A nanobody and its variants against a Bacteroidota four-helix bundle protein

The starting design was a 124-residue nanobody (VHH) that sat with all three CDR loops against its target, a four-helix bundle protein from Bacteroidota. All structures and binding effects described here were computed, not measured.

Target sequence: MSEKPYDIKQRCYQFSKEIVLFISNARYDRIYFSVFDQLLRSGTSIGANIIEAKSGSSTKDFRNFYNIALNSANETKYWICLIRDTILLDEKQKLNKLLNEADEISKIIASIIINLK

Starting design: QVQLQESGGGLVQAGGSLRLSCTTSGFTDDYYAMSWFRQAPGEEREFVGAISLSNGGTDYADSVKGRFTISRDNAKNTFYLQMNSLKTEDTAVYYCAKAPLVDSEELLEFIRYWGQGTQVTVSS

The predicted pose of the binder on its target:
């Protein structure tokens, strides 16, 4: 199906799938579990909060859910950078691809918030 | 400062075509949609269509789908609404707007920046 011009929901859902698949295939020492758990939580929370905003909420409630999604996207970028730079040094290309997408998503969400009436 | 100016409106016979332009300035990024709305006398503004600068995607109201096409120039500072097979019920003031990238059914409530409007009159 052709994509609508402002369907950030689908883009965030695809990103969540990529995060889930990345973590499910990642190999790391169990001492790092909490770091990957945080990435999973923050990475999937972006889309979950965008979906929450669609329920016919007031502008204030809509903006609040988008702010939570933006915070989650920024947190996700932090965890991706930490993993790339310390734990999974041989996955740099894959982690940079995830980072770029999280960054693009964060820019879109920030722009939506700024342009709301 | 964000500025939007519509042009190209006028009188046209039913079945005819018309192209509207929206000239923009003061935009600082590509994370928005350019949208067209219209308003007939005594009615609320209604969504016509939109194009995203971020991914080039388009959306159209069912009433104009297949007849109207939104496009943009390479410099991304002029947007067009090509209106074909015009009907008398297309008579309205047409507005362009800078829209946040939110769902089209919510869009009117969230739009901060509007043009002044251009009149389109379709005669039988």
């Amino acid at each position: 199906m052709s994509e609508k011009p402002y369907d950030i929901k689908q883009r965030c859902y695809q990103f969540s799938k990529e995060i889930v698949l990345f973590i499910s295939n990642a190999r790391y020492d169990r001492i790092y579990f909490s770091v990957f758990d945080q990435l999973l939580r923050s990475g999937t929370s972006i889309g979950a909060n965008i979906i929450e905003a669609k329920s016919g909420s007031s502008t204030k409630d809509f903006r609040n859910f988008y702010n939570i999604a933006l915070n989650s996207a920024n947190e996700t970028k932090y965890w991706i950078c930490l993993i790339r730079d310390t734990i999974l040094l041989d996955e740099k290309q894959k982690l940079n691809k995830l980072l770029n997408e999280a960054d693009e998503i964060s820019k879109i969400i920030a722009s939506i918030i700024i342009n709301l009436k | 400062q964000v500025q939007l100016q519509e042009s190209g409106g006028g009188l046209v016979q039913a079945g005819g075509s018309l192209r509207l332009s929206c000239t923009t300035s003061g935009f600082t990024d590509d994370y928005y949609a350019m949208s067209w709305f219209r308003q007939a006398p005594g009615e609320e503004r209604e969504f016509v269509g939109a194009i995203s600068l971020s991914n080039g995607g388009t959306d159209y109201a069912d009433s104009v789908k297949g007849r109207f096409t939104i496009s943009r120039d390479n410099a991304k500072n002029t947007f067009y609404l090509q209106m074909n097979s015009l009907k008398t019920e297309d008579t309205a003031v047409y507005y362009c707007a800078k829209a946040p990238l939110v769902d089209s059914e919510e869009l009117l409530e969230f739009i901060r920046y509007w043009g002044q409007g251009t009149q389109v009159t379709v005669s039988s």

Residues are numbered sequentially along each chain, without an antibody scheme. In CDR1, Tyr31 lay along the target's C-terminal helix. Binder Ala33 and Ala50 met target Tyr6 in the N-terminal loop, and binder Asp59 paired with target Lys4. CDR3 covered target Tyr6, Phe62, Ile108, Ile112 and Leu116 and formed salt bridges with target Lys9 and Lys54.

1. Pro100Asp replaced a CDR3 proline that rested on target Ile112. With this substitution, the predicted association deteriorated sharply. The binder could not be placed reliably, but a charge was probably costly on this nonpolar surface.

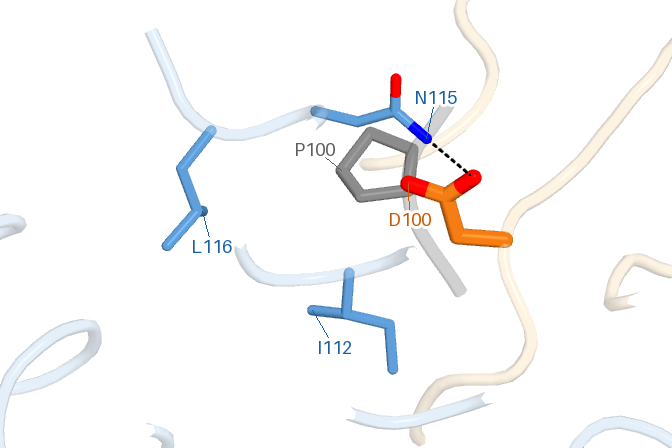
Pro100Asp near target Ile112, Asn115 and Leu116, with the old side chain gray, the new one orange and target residues blue. Each close-up shows one of several predicted models, with close polar atoms joined by dashes; the description keeps to bonds found in a majority of the models.

2. Glu105Asp shortened a CDR3 side chain that had no stable target contact. The variant's modelled engagement remained steady, and it was not kept. Asp105 also made no lasting contact, consistent with a peripheral role, although binder Asp103 now touched target Tyr6.

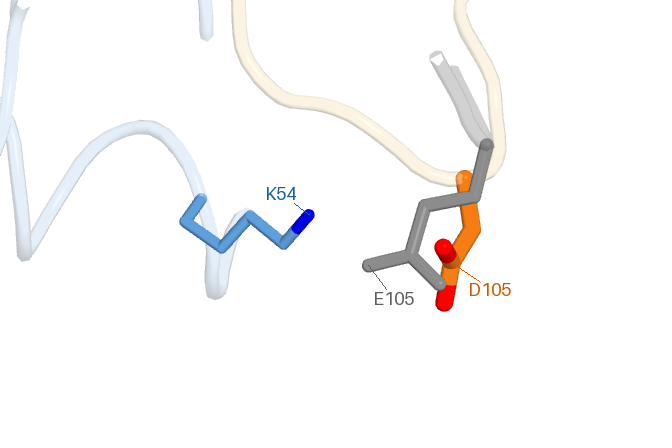
Glu105Asp shown with target Lys54.

3. Pro100Thr+Leu101Tyr changed the proline on target Ile112 and the leucine against target Tyr6 and Ile108. Once both were introduced, the nanobody became a much weaker binder in the prediction. No dependable arrangement emerged; a loosened loop, an oversized ring or both may have been responsible.

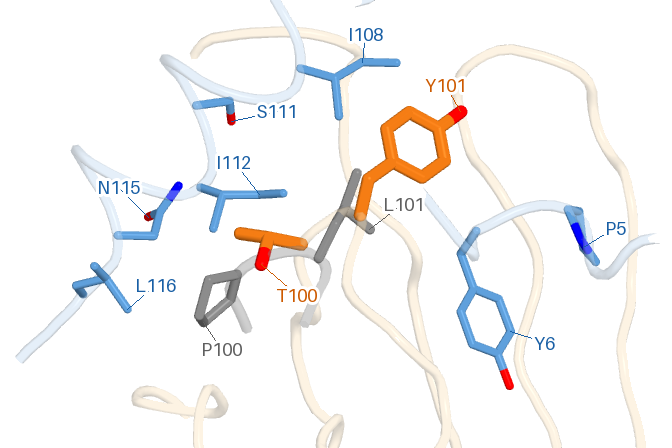
Pro100Thr+Leu101Tyr with target residues including Tyr6, Ile108 and Ile112.

4. Ser52Phe+Ser104Arg enlarged a CDR2 serine without stable contacts and a CDR3 serine that grazed target Lys4 and Tyr6. Introduced into the starting design, the pair produced a loss in predicted binding. The resulting geometry was uncertain, and either large side chain could have crowded the target's N-terminal loop.

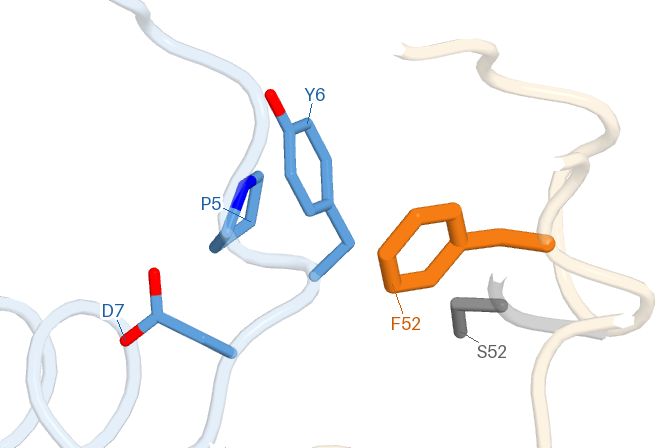
Ser52Phe beside target Pro5, Tyr6 and Asp7.

5. Glu106Gln neutralized a CDR3 residue in slight contact with target Ala53, Lys54 and Phe62. The variant was expected to bind more strongly than the start and became the best design so far. Gln106 still only brushed target Lys54 and Phe62, while binder Asp103 gained contact with target Asp7. These contacts did not explain the gain, though removing a charge may have eased repulsion within the acidic CDR3.

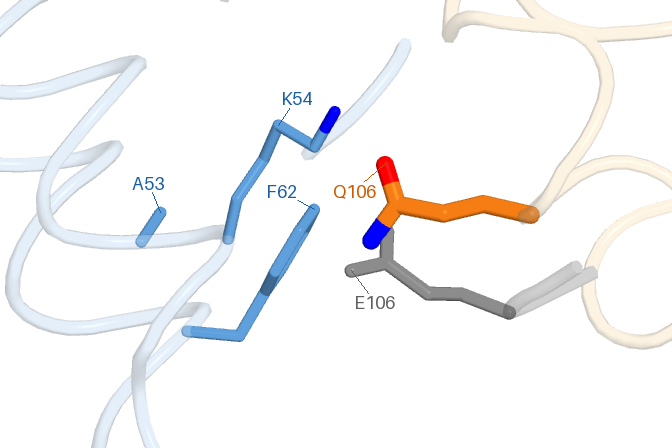
Glu106Gln with target Ala53, Lys54 and Phe62.

6. Asn55Tyr replaced a CDR2 residue that lay against target Lys4 and Arg11, hydrogen-bonded to Lys4 through its own backbone, and also bonded to the backbone of target Pro5. With tyrosine there, the computed association deteriorated greatly. The new contacts could not be established, but the ring probably did not fit this compact polar network.

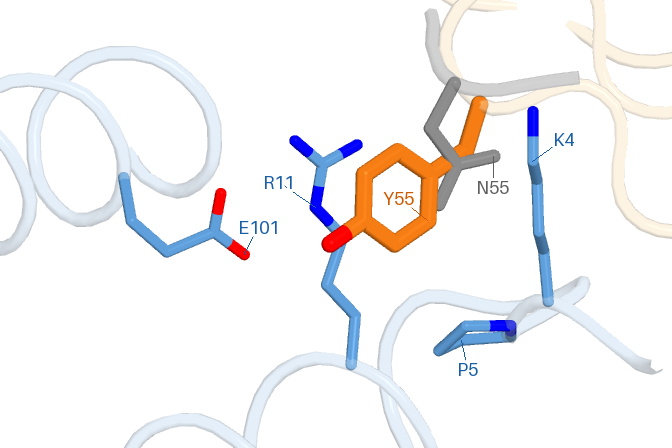
Asn55Tyr with target Lys4, Pro5, Arg11 and Glu101.

7. Asn55Asp+Arg112His altered the same asparagine and a CDR3 arginine that skimmed target Asn115. The variant's predicted engagement faded markedly, leaving no trustworthy placement. An aspartate side chain cannot donate a hydrogen bond to a backbone carbonyl as asparagine can, which may have mattered, but the histidine could also have contributed.

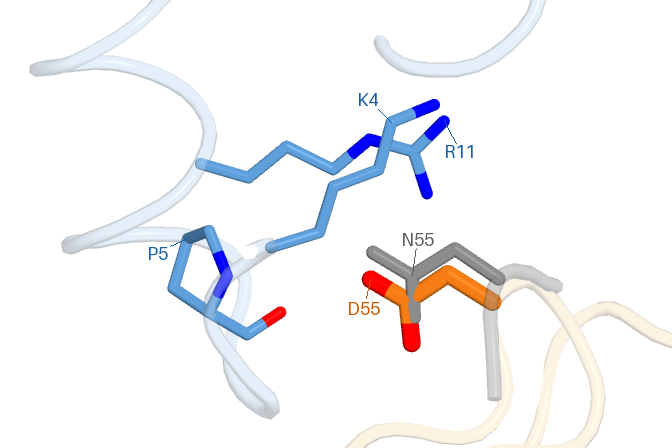
Asn55Asp beside target Lys4, Pro5 and Arg11.

8. Leu101Lys replaced the leucine that contacted target Tyr6 and Ile108 and shared a backbone hydrogen bond with target Ile8. Once lysine was introduced, the design was modelled as a far weaker binder. Its position on the target was unresolved, plausibly because this hydrophobic site could not accommodate a buried charge.

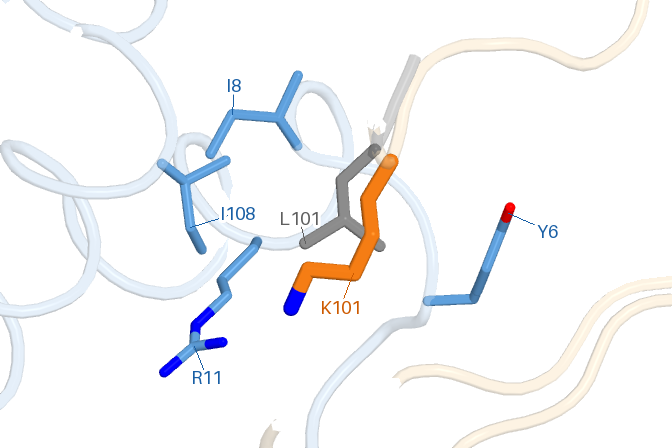
Leu101Lys among target Tyr6, Ile8, Arg11 and Ile108.

9. Asp103Gln removed a CDR3 carboxylate that paired with target Lys9 and Lys54 but also lay against the like-charged target Asp7. Introduced into the best design so far, it produced no net change in predicted binding and was not retained. Gln103 touched and hydrogen-bonded to target Lys9. New hydrogen bonds joined binder Tyr32 to target Asn115 and binder Gln106 to the backbone of target Ala53, while binder Glu105 lost a salt bridge to target Lys54. The new bonds and reduced repulsion may have offset the lost ion pairs.

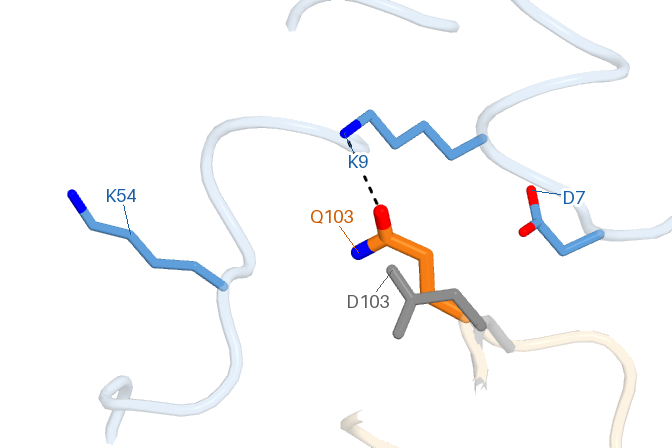
Asp103Gln with target Asp7, Lys9 and Lys54.

10. Tyr31His changed a CDR1 residue that lay on target Glu104, Lys107 and Ile108, with hydrogen bonds to Glu104 and, through its backbone, to target Ser111. Binding was expected to be on par with the best design so far, so tyrosine stayed. His31 kept the bond to Glu104 and the packing against Lys107 and Ile108, suggesting that a smaller polar ring could do much the same job.

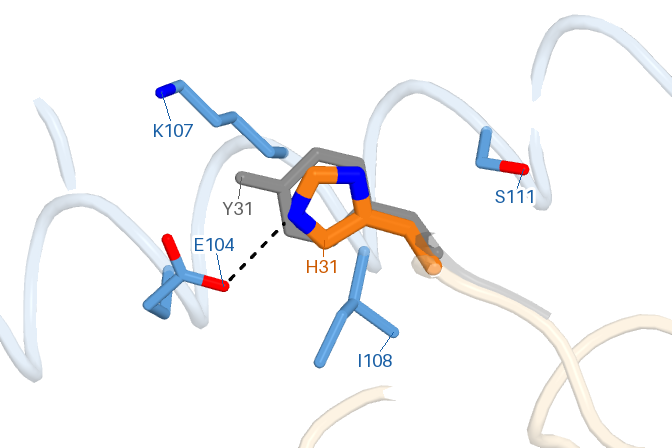
Tyr31His against target Glu104, Lys107, Ile108 and Ser111.

11. Val102Ile added a carbon to a CDR3 side chain resting on target Ile112. With isoleucine, the predicted association improved, and the substitution was carried forward alongside Glu106Gln. Ile102 stayed on target Ile112, and binder Gln106 settled against target Lys54. The slightly larger branched side chain probably filled the hydrophobic site more completely.

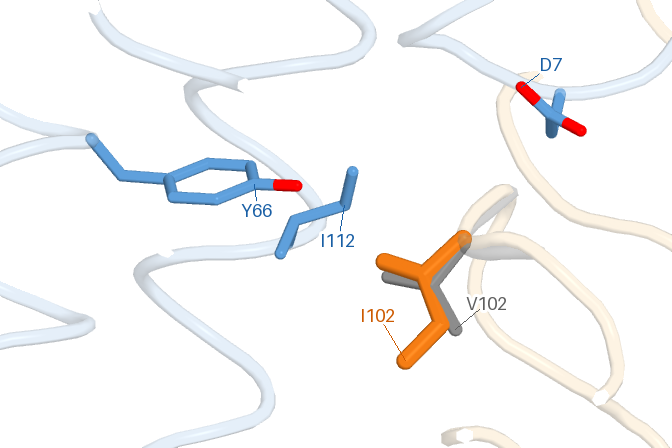
Val102Ile with target Asp7, Tyr66 and Ile112.

12. Gly57Tyr put a ring on a CDR2 residue that only lightly met target Ser2, Lys4 and Tyr6. The variant's computed engagement fell steeply. Tyr57 lay against target Glu3 and Lys4, and binder Ser52 shifted from target Tyr6 to Pro5. Hydrogen bonds from binder Ser54 to target Arg11 and from the binder Asn55 backbone to target Lys4 disappeared, suggesting that the added bulk displaced the target's N-terminal loop.

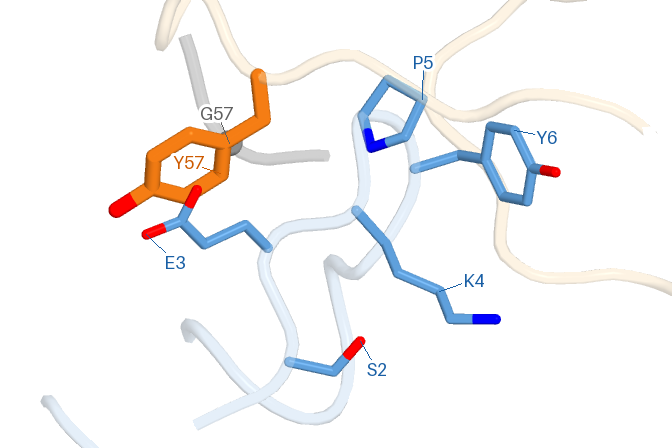
Gly57Tyr beside target Ser2 through Tyr6.

13. Asp59Ala+Ile102Phe trimmed a CDR2 residue that now touched target Tyr6 and enlarged the CDR3 residue on target Ile112. Once these were introduced, the nanobody was predicted to be a much weaker binder. No reliable complex was obtained. Phenylalanine may have overfilled its site, but its effect could not be separated from the loss of the aspartate.

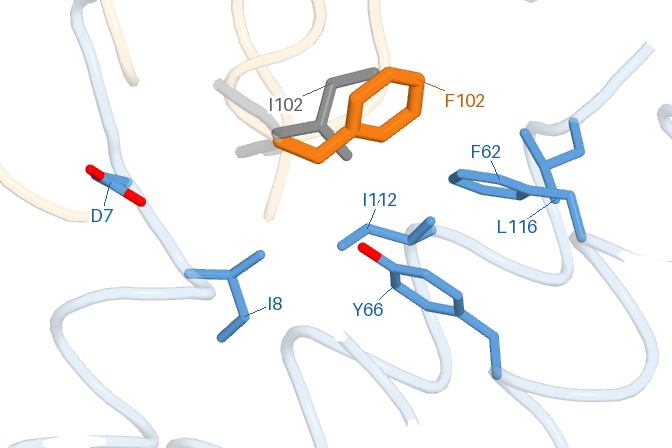
Ile102Phe with target residues including Phe62, Tyr66 and Ile112.

14. Asp30Arg+Arg112Lys reversed the charge of a CDR1 residue lacking stable contacts and shortened a CDR3 residue in marginal contact with target Ile114, Asn115 and Lys117. Introduced into the best design so far, the pair produced a gain in predicted binding, and both were kept. Arg30 formed a salt bridge with target Glu104, while Lys112 lay against target Asn115 and hydrogen-bonded to its backbone. Either or both of these attachments to the C-terminal helix could have accounted for the gain.

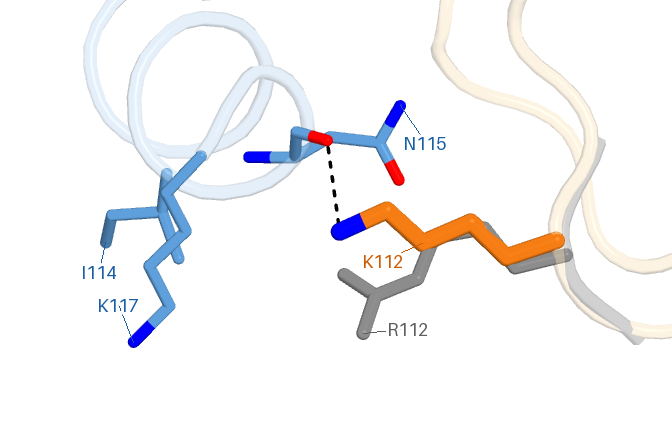
Arg112Lys with target Ile114, Asn115 and Lys117.

15. Ile102Leu+Phe110Lys changed two CDR3 residues. The isoleucine contacted target Phe62 and Ile112, and the phenylalanine contacted target Phe62 and Leu116, with a hydrogen bond from its backbone to target Asn115. The variant was expected to bind about as well as the best design so far and was not adopted. All these contacts persisted, and the Leu102 backbone gained a hydrogen bond to target Tyr6, which lost contact with binder Ser52. The aliphatic stem of lysine may have stood in for the ring.

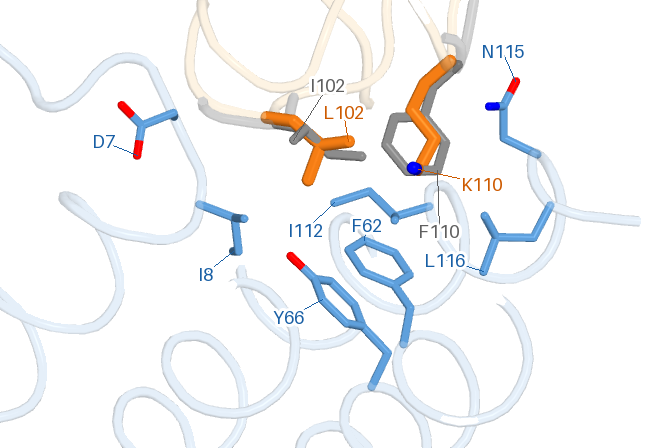
Ile102Leu+Phe110Lys with target residues including Phe62, Ile112, Asn115 and Leu116.

16. Tyr31Leu removed the ring that spanned target Glu104, Lys107 and Ile108 and hydrogen-bonded to Glu104. With leucine, the modelled association deteriorated severely. Leu31 touched only target Lys107. Binder Arg30 lost its salt bridge to target Glu104, and binder Phe110 lost its backbone bond to target Asn115. Since histidine had been tolerated, the site appeared to need a flat ring, a hydrogen-bonding group or both.

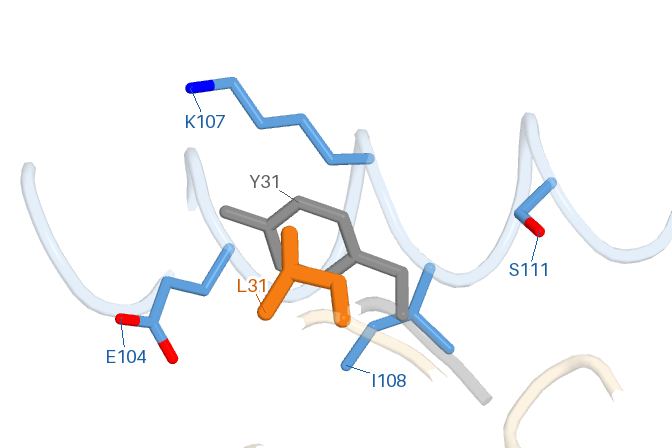
Tyr31Leu against target Glu104, Lys107, Ile108 and Ser111.

The best design overall carried Asp30Arg+Val102Ile+Glu106Gln+Arg112Lys. Its predicted binding was far better than that of the start, although confidence in the modelled interface was moderate.

Final design: QVQLQESGGGLVQAGGSLRLSCTTSGFTDRYYAMSWFRQAPGEEREFVGAISLSNGGTDYADSVKGRFTISRDNAKNTFYLQMNSLKTEDTAVYYCAKAPLIDSEQLLEFIKYWGQGTQVTVSS

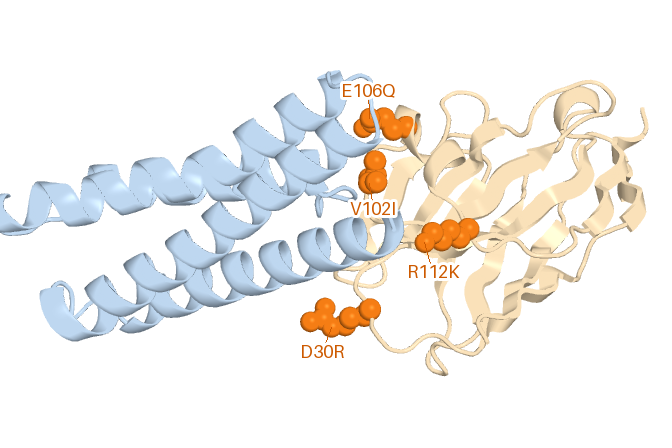
The final complex, with the target pale blue, the binder pale orange and side chains that differ from the start as orange spheres.

The predictions favored a binder that held both the target's C-terminal helix and its N-terminal loop. Along the helix, they favored a hydrogen-bonding ring at binder position 31 and nonpolar residues at 100 to 102, namely proline, leucine and isoleucine, against target Ile108 and Ile112. Binder Arg30 and Lys112, tested together, added polar contacts on either side. Along the target loop, they favored compact CDR2 residues, notably Asn55 and Gly57. Elsewhere in the binder, glutamine was preferred to glutamate at 106, position 103 accepted glutamine, and 110 accepted lysine alongside Leu102. The predictions argued against charge at binder positions 100 and 101, bulky rings at 55 and 57, and leucine in place of the ring at 31.